# Reshaping an antibody interface with a phage connector protein

The target is a phage gp6-like head-tail connector protein: MVVTLNEMKNYLRVDYDEDDALIESIIGASERLCMDVVRMDSLEEFSAVENAKISVLYAAAYLYEHREEADHRALTLTLRALLFGARKEAF

The starting binder is an antibody Fv: VH: QVQLVQSGAEVKKPGASVKVSCKASGYTFTDVLINWVRQATGQGLEWMGWMDPDDGGAGYAQKFQGRVTMTRNTSISTAYMELSSLRSEDTAVYYCARPSDDEQLYYIDRMGVWGQGTTVTVSS VL: QSVLTQPPSVSAAPGQKVTISCSGSSSINRDNYFYWYQQLPGTAPKLLIYSDNNRPSGIPDRFSGSKSGTSATLGITGLQTGDEADYYCGTLDIRPRVSVVFGGGTKLTVL

Backbone model:
Amino acid sequence: MVVTLNEMKNYLRVDYDEDDALIESIIGASERLCMDVVRMDSLEEFSAVENAKISVLYAAAYLYEHREEADHRALTLTLRALLFGARKEAF
Amino acid sequence: QVQLVQSGAEVKKPGASVKVSCKASGYTFTDVLINWVRQATGQGLEWMGWMDPDDGGAGYAQKFQGRVTMTRNTSISTAYMELSSLRSEDTAVYYCARPSDDEQLYYIDRMGVWGQGTTVTVSS
Amino acid sequence: QSVLTQPPSVSAAPGQKVTISCSGSSSINRDNYFYWYQQLPGTAPKLLIYSDNNRPSGIPDRFSGSKSGTSATLGITGLQTGDEADYYCGTLDIRPRVSVVFGGGTKLTVL
């Protein structure tokens, strides 16, 4: 994982455990979204990307705080900006 | 060589709009994000937003949300920043900037190539 | 509400060393990367240090960067009169939304 449950809870300032399963699910969804943005299939490869951790923190916090009203288009555009340099291109 | 060349100085009255252009050369314009940064006289740097020339998607700093629009014309490799409802505190030099080519990593906050700047003066 | 705090000025004689500090507020994530820009009088900023401690091609090794927690430091050794400029630190702020933030700048005077 790029971000651990404990790291994410500290970032969100959540000090209770009732949302642990939800937060873990959101971390996983956020990692998959970021990997799709950069067109990577391997979490190991993605974890080496410079902004990988802050991108997952951003996405997970956004989804946790706006879960039912999340604007997924706006989120994806923001992730493209954060991860732009890591997008796989034909060479 | 990678280059960003901006439009010339502008003098505007309060309440008007300004549109600054930034013509790119030496690279594939749609491959690299463009940032806009301003600097009032004797003051620090202030980031305004970014724009992806591939599809025109943009993100704006909160301070400018609702007053700024960042666009492009891909056929002439040119980015634009338009700021509306100008006030005297908008008097500044406006820069476009892109990530550098070093190590072929184009992160938004690695602004290695800058335009020469466009002075916008708002005076009544 | 300054996210990044820099001293307004520093000075030293040619040949000496200076450091310029950049203190991040407690809201800065400790995994953020820091960047440094040099702005010579009348010119656009120039990228000096990226990702805490890396130099772009063409930047001499007398410029160095480091990070400790949420604070960054630019080091300049062998000062030259041509180093007289404004120096800005920068980082990403990702909450509540993604933005590039700059410190207020430090004016370096070479006496």
């Amino acid at each position: 994982m790029v971000v651990t449950l404990n790291e994410m809870k500290n970032y969100l300032r959540v000090d209770y455990d009732e949302d642990d399963a939800l937060i873990e699910s959101i971390i996983g969804a956020s990692e998959r979204l970021c990997m799709d943005v950069v067109r990577m299939d391997s979490l190991e490869e993605f974890s080496a990307v410079e902004n990988a951790k802050i991108s997952v923190l951003y996405a997970a916090a956004y989804l946790y705080e706006h879960r039912e009203e999340a604007d997924h288009r706006a989120l994806t555009l923001t992730l493209r900006a954060l991860l732009f340099g890591a997008r796989k291109e034909a060479f | 060589q990678v280059q960003l060349v901006q439009s010339g100085a502008e003098v505007k009255k309060p309440g008007a709009s300004v549109k600054v252009s930034c013509k790119a050369s030496g690279y594939t314009f749609t491959d690299v994000l463009i940032n806009w940064v301003r600097q009032a006289t004797g003051q620090g740097l202030e980031w305004m937003g970014w724009m992806d020339p591939d599809d025109g998607g943009a993100g704006y700093a909160q301070k400018f949300q609702g007053r700024v629009t960042m666009t492009r014309n891909t056929s002439i490799s040119t980015a634009y920043m338009e700021l509306s409802s100008l006030r005297s505190e908008d008097t500044a030099v406006y820069y476009c900037a892109r990530p550098s080519d070093d190590e072929q990593l184009y992160y938004i906050d690695r602004m290695g190539v800058w335009g020469q700047g466009t002075t916008v003066t708002v005076s009544s | 509400q300054s996210v990044l705090t820099q001293p307004p000025s520093v000075s030293a004689a040619p040949g000496q060393k200076v450091t310029i500090s950049c203190s991040g507020s407690s809201s800065i994530n400790r995994d953020n990367y820091f960047y440094w820009y040099q702005q010579l009088p009348g010119t656009a900023p120039k990228l000096l240090i990226y990702s805490d401690n890396n130099r772009p091609s063409g930047i001499p090794d007398r410029f160095s960067g480091s990070k400790s927690g949420t604070s960054a430091t630019l080091g300049i050794t062998g000062l030259q009169t041509g180093d007289e400029a404004d120096y800005y630190c920068g980082t990403l702020d990702i909450r509540p939304r993604v933005s590039v933030v700059f410190g207020g700048g430090t004016k370096l005077t070479v006496l």

Numbering is sequential along each chain, and binder residues are labelled VH or VL. All structures and binding effects here are computed rather than observed.

The site is largely helical. VH covers target Leu77, Ala81 and Phe84 and pairs two aspartates with target Arg80. VL lies against target Tyr11, Ile54 and Tyr58, and both chains meet at target Glu50. Each step modifies the parent, the best design so far.

## Step 1

Computationally, a binder with phenylalanine in place of VL Leu92, valine in place of VL Ile94 and glutamine in place of VL Arg95 compares unfavorably with the parent. No reliable pose emerges. Valine may cover target Tyr11, Ile54 and Tyr58 less fully, and glutamine cannot keep arginine's salt bridge to target Glu65.

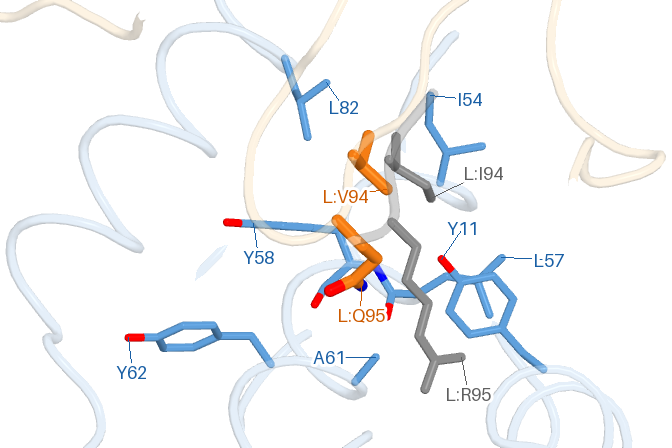
VL Val94 and Gln95 (orange; old side chains gray) are overlaid on the parent's pose near target Tyr11, Ile54 and Tyr58 (blue). Each close-up shows one of several predicted models, with close polar atoms joined by dashes; only those that persist from model to model count as bonds in the text.

## Step 2

With glutamate in place of VH Tyr106, serine in place of VH Arg110 and isoleucine in place of VL Ser51, predicted binding trails the parent's. The geometry is uncertain, but target Glu50 presumably loses both the arginine's salt bridge and the original serine's hydrogen bond.

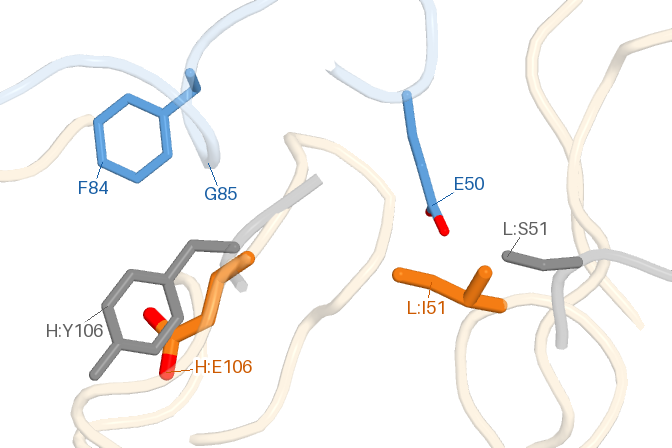
VH Glu106 and VL Ile51 appear with target Glu50, Phe84 and Gly85.

## Step 3

When the parent receives tyrosine in place of VL Asp31 and serine in place of VL Arg95, modelled binding weakens. The old residues form salt bridges with target Lys53 and Glu65, respectively. Neutral replacements would forfeit both, though there is no dependable structure to inspect.

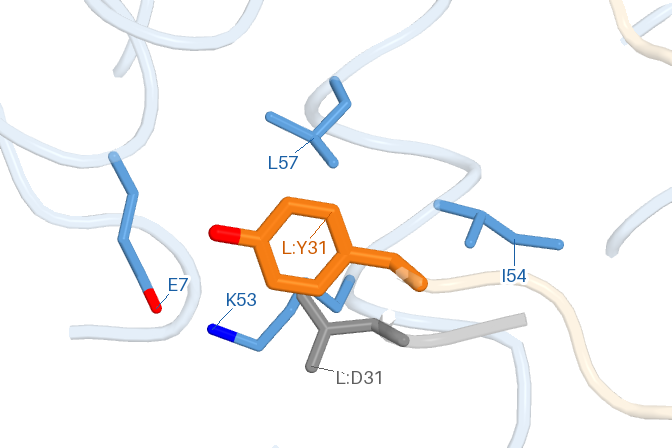
VL Tyr31 appears with target Glu7, Lys53 and Ile54.

## Step 4

The variant with tryptophan in place of VL Asp31 and glycine in place of VL Ser51 is predicted to be a weaker binder than the parent. Its placement is unresolved. Tryptophan lacks the charge that suits target Lys53, and glycine lacks the hydroxyl that reaches target Glu50, so either could be responsible.

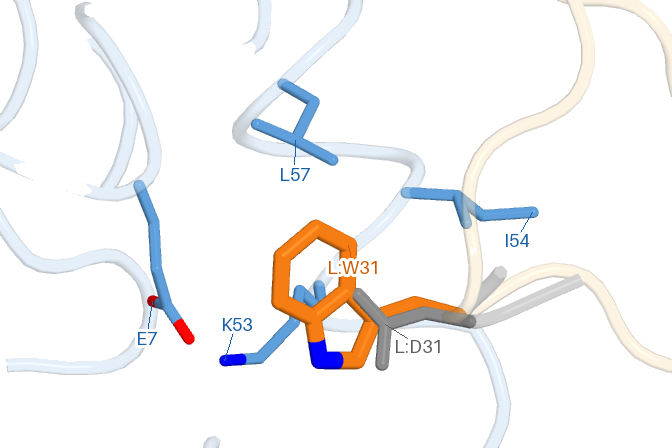
VL Trp31 appears with target Glu7, Lys53 and Ile54.

## Step 5

Serine in place of VH Tyr106, arginine in place of VL Ile94 and glutamine in place of VL Arg95 give less favorable computed binding than the parent's. The complex cannot be modelled confidently, but a charged arginine plausibly suits the hydrophobic patch around target Ile54 poorly.

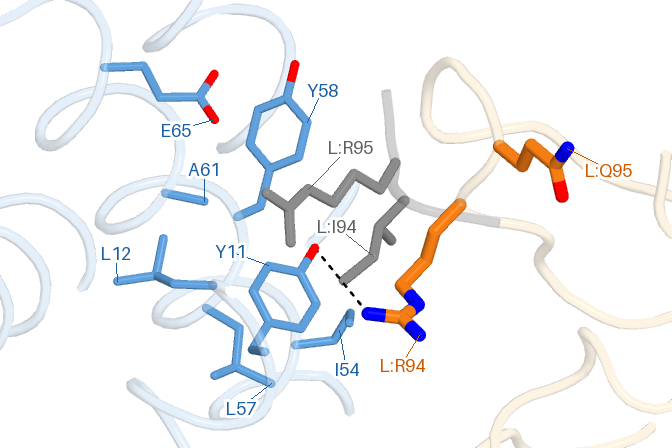
VL Arg94 and Gln95 appear with target Tyr11, Ile54, Tyr58 and Glu65.

## Step 6

With serine in place of VH Tyr106 and arginine in place of VL Ser26, predicted binding surpasses the parent's. VH Ser106 gives up ring packing against target Phe84 but keeps the backbone hydrogen bond to target Gly85, which needs no large side chain. VL Arg26 adds a backbone hydrogen bond to target Arg13 where serine had no lasting contact, and VH Tyr107 now reaches target Leu83. Both substitutions carry forward.

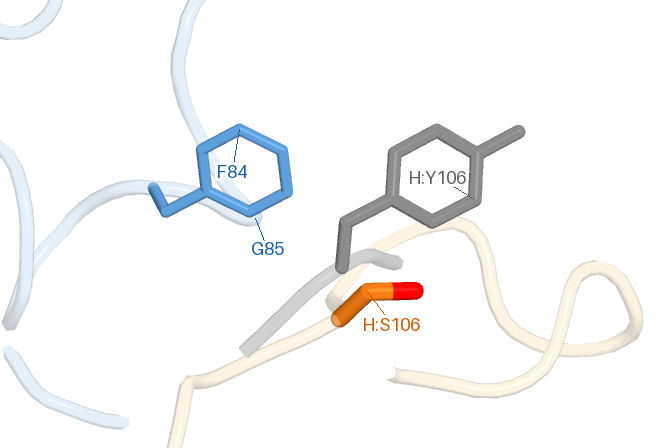
VH Ser106 appears with target Phe84 and Gly85.

## Step 7

Introducing threonine in place of VH Ser106, arginine in place of VL Ser51 and leucine in place of VL Ile94 weakens modelled binding. Arginine gains a salt bridge to target Glu50, but the losses apparently outweigh it. Threonine drops the bond to target Gly85, leucine only grazes the patch isoleucine covered, and VL Asp31 loses its salt bridge to target Lys53.

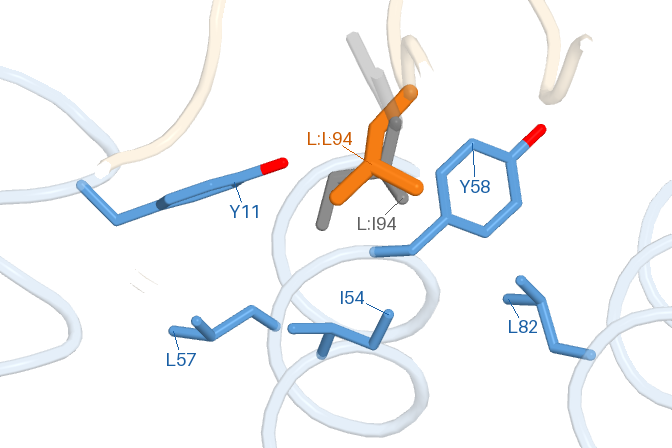
VL Leu94 appears with target Tyr11, Ile54 and Tyr58.

## Step 8

The variant with glutamate in place of VH Asp54, phenylalanine in place of VH Ile108 and glycine in place of VL Pro96 is a stronger predicted binder than the parent. Phenylalanine extends isoleucine's contact with target Ala81 to Leu82, while the other two positions scarcely engage the target before or after.

The broader hydrophobic contact may offset some costs: VH Ser106 loses its backbone bond, and VL Arg95 leaves target Glu65 and nears the like-charged target Arg13. All three substitutions are kept, their separate effects unknown.

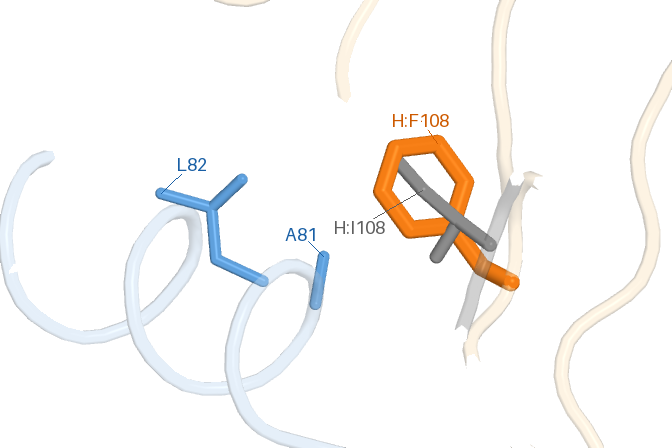
VH Phe108 appears with target Ala81 and Leu82.

## Step 9

Computationally, the binder with glycine in place of VH Asp52 compares very unfavorably with the parent. No trustworthy pose results, but this lone substitution isolates the position's importance. Losing the salt bridge to target Arg80 is the likely cause, although glycine may also loosen the loop.

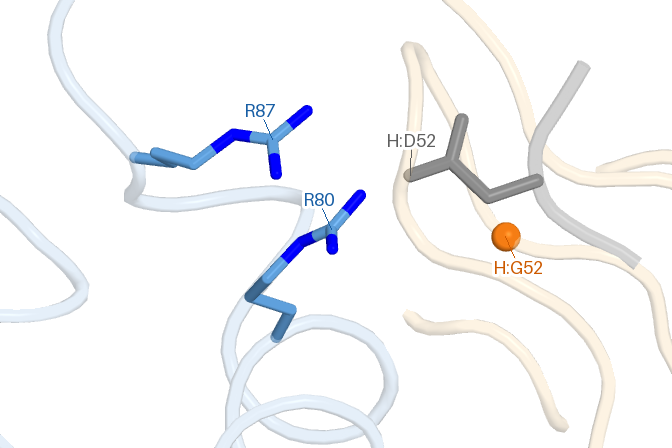
VH Gly52 is overlaid on the parent's pose near target Arg80 and Arg87.

## Step 10

With isoleucine in place of VH Leu33, arginine in place of VH Trp50 and tyrosine in place of VL Ile94, predicted binding falls far behind the parent's. The new contacts are uncertain. All three original residues pack against nonpolar surface, and arginine seems a poor substitute for tryptophan's broad ring over target Leu77 and Ala81.

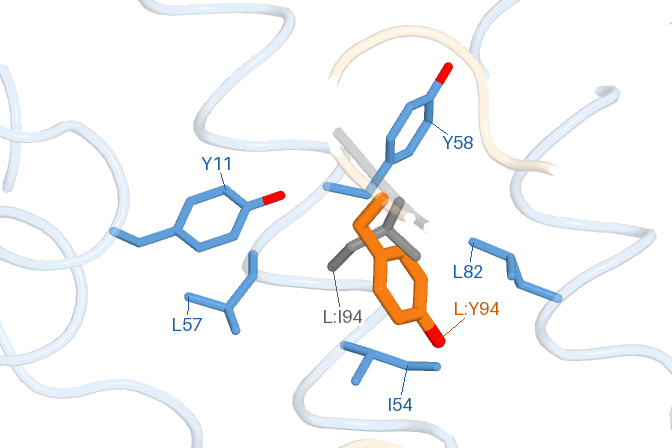
VL Tyr94 is overlaid on the parent's pose near target Tyr11, Ile54 and Tyr58.

## Step 11

When the parent takes tyrosine in place of VH Ser106 and serine in place of VH Phe108, computed binding weakens. Packing at VH 108 against target Ala81 and Leu82 disappears, and the restored tyrosine merely brushes target Ala86 and Lys88. The binder shifts and VH Tyr107 sheds contacts. New polar links, including one from VH Asp52 to target Arg87, seem insufficient compensation.

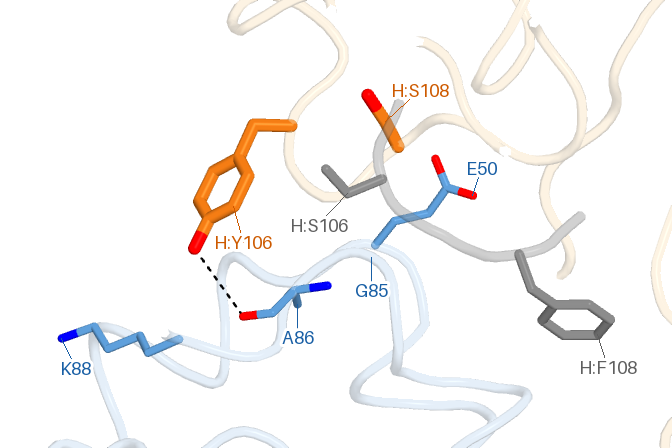
VH Tyr106 and Ser108 appear with target Glu50, Ala86 and Lys88, the parent overlaid on the new pose.

## Step 12

The variant with leucine in place of VH Trp50, phenylalanine in place of VH Tyr107 and glutamine in place of VL Arg95 is expected to bind far more weakly than the parent. Without a credible pose, the cause stays open. Reduced coverage of target Leu77 and Ala81 is one candidate, since step 10 also removes this tryptophan.

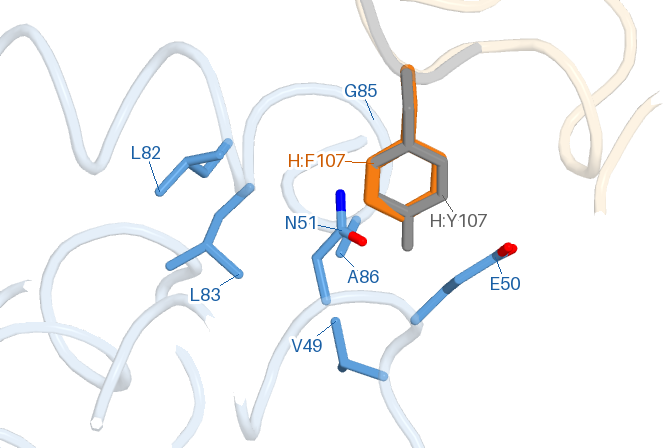
VH Phe107 appears with target Glu50, Asn51, Leu83 and Gly85.

## Step 13

Computationally, the binder with glycine in place of VH Tyr107 compares favorably with the parent. The ring's packing against target Glu50, Asn51, Leu83 and Gly85 gives way to a backbone hydrogen bond with target Leu82. VH Ser106 regains its bond to target Gly85, and VH Val32 and Pro99 settle against target Phe84. Glycine probably lets the loop fit more closely, and it is retained.

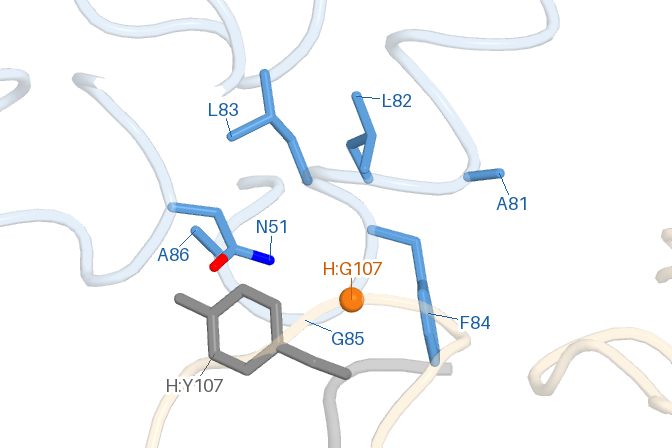
VH Gly107 appears with target Leu82, Phe84 and Gly85.

## Step 14

With tryptophan in place of VH Glu54, tyrosine in place of VH Asp55 and methionine in place of VH Ser106, modelled binding trails the parent's by a wide margin. Tryptophan finds no steady partner. Tyrosine trades the salt bridge to target Arg80 for packing on target Leu77 and Arg80, and methionine trades the backbone bond to target Gly85 for contact with target Glu50. Added bulk appears not to repay these polar losses.

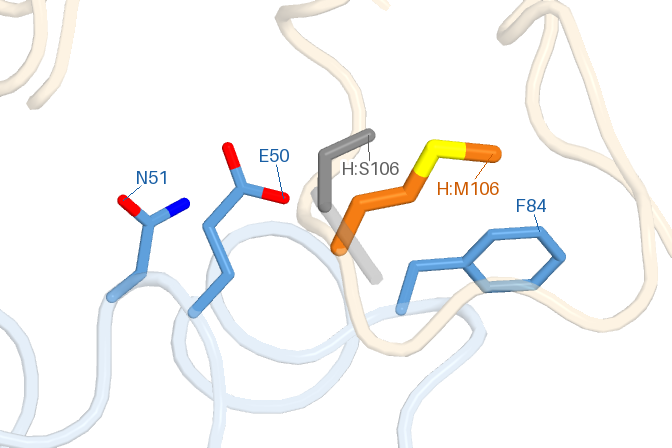
VH Met106 appears with target Glu50, Asn51 and Phe84.

## Step 15

Introducing tyrosine in place of VH Asp31, tyrosine in place of VH Leu105 and asparagine in place of VH Asp109 improves predicted binding. In the parent, all three positions make only glancing contact.

VH Tyr31 now lies along target Arg87 through Ala90, bonding backbone to backbone with Arg87. VH Tyr105 meets target Val38, Met40, Val49 and Phe84, a hydrophobic cluster suited to a ring, and VH Asn109 hydrogen-bonds to target Asn51. Other VH residues release target Phe84, while VH Thr30 and Leu33 gain backbone hydrogen bonds. The three substitutions share the credit and carry forward.

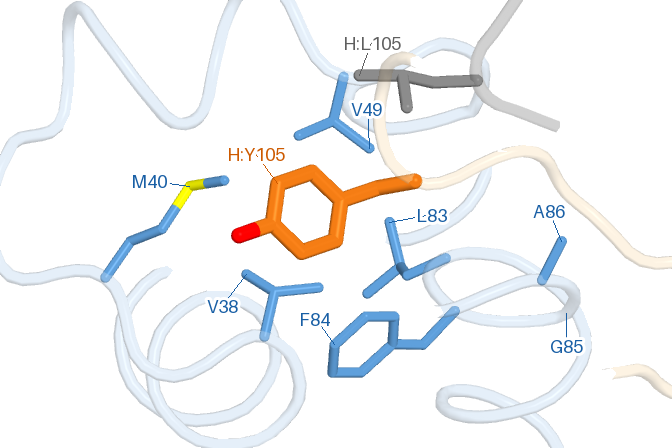
VH Tyr105 appears with target Val38, Met40, Val49 and Phe84.

## Step 16

The variant with lysine in place of VH Tyr31, tryptophan in place of VL Arg95 and methionine in place of VL Val98 is a far weaker predicted binder than the parent. Lysine forms a salt bridge with target Glu89, but tyrosine's packing and the nearby backbone bonds vanish. Tryptophan loses the hydrogen bond to the backbone of target Tyr11, while methionine keeps valine's partners. The lost contacts plausibly outweigh the new charge pair and restored packing on target Phe84.

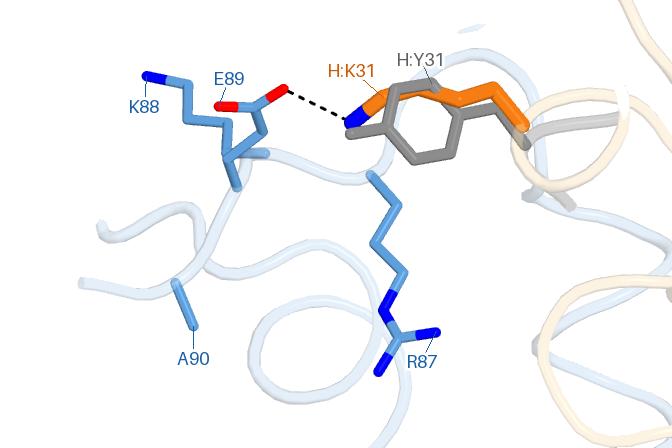
VH Lys31 appears with target Arg87, Lys88, Glu89 and Ala90.

## The resulting design

The best design comes from step 15 and is predicted to bind far better than the start: VH: QVQLVQSGAEVKKPGASVKVSCKASGYTFTYVLINWVRQATGQGLEWMGWMDPEDGGAGYAQKFQGRVTMTRNTSISTAYMELSSLRSEDTAVYYCARPSDDEQYSGFNRMGVWGQGTTVTVSS VL: QSVLTQPPSVSAAPGQKVTISCSGSRSINRDNYFYWYQQLPGTAPKLLIYSDNNRPSGIPDRFSGSKSGTSATLGITGLQTGDEADYYCGTLDIRGRVSVVFGGGTKLTVL

It carries VH Tyr31, Glu54, Tyr105, Ser106, Gly107, Phe108 and Asn109, with VL Arg26 and Gly96. VH Glu54, initially without a partner, now reaches target Arg87 and Phe91.

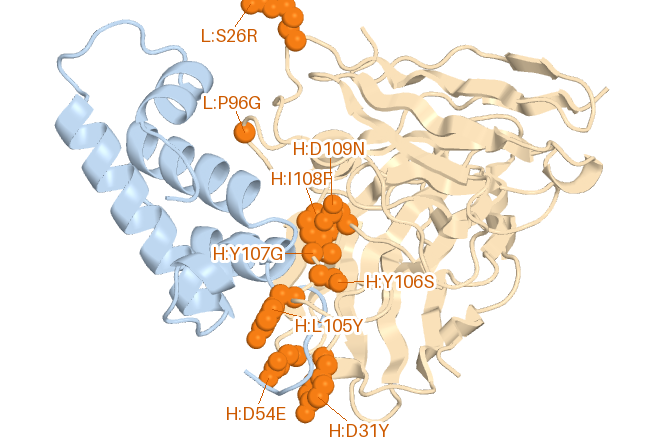
The final complex shows the target in pale blue, the binder in pale orange and substituted side chains as orange spheres.

## What this target wants

The predictions favor aromatic side chains at VH 50, 105 and 108 over the target's hydrophobic surfaces, tyrosine at VH 31 along its C-terminal tail, and isoleucine at VL 94. Small residues at VH 106 and 107 appear to help backbone hydrogen bonding.

They also favor matched charges: VH Asp52 and Asp55 at target Arg80, VH Arg110 at target Glu50, and VL Asp31 at target Lys53. Removing VH Asp52 is the clearest change to avoid. Every variant replacing VH Trp50, VL Ile94 or VL Arg95 also has weaker predicted binding, though always alongside other substitutions, so keeping them is the cautious choice.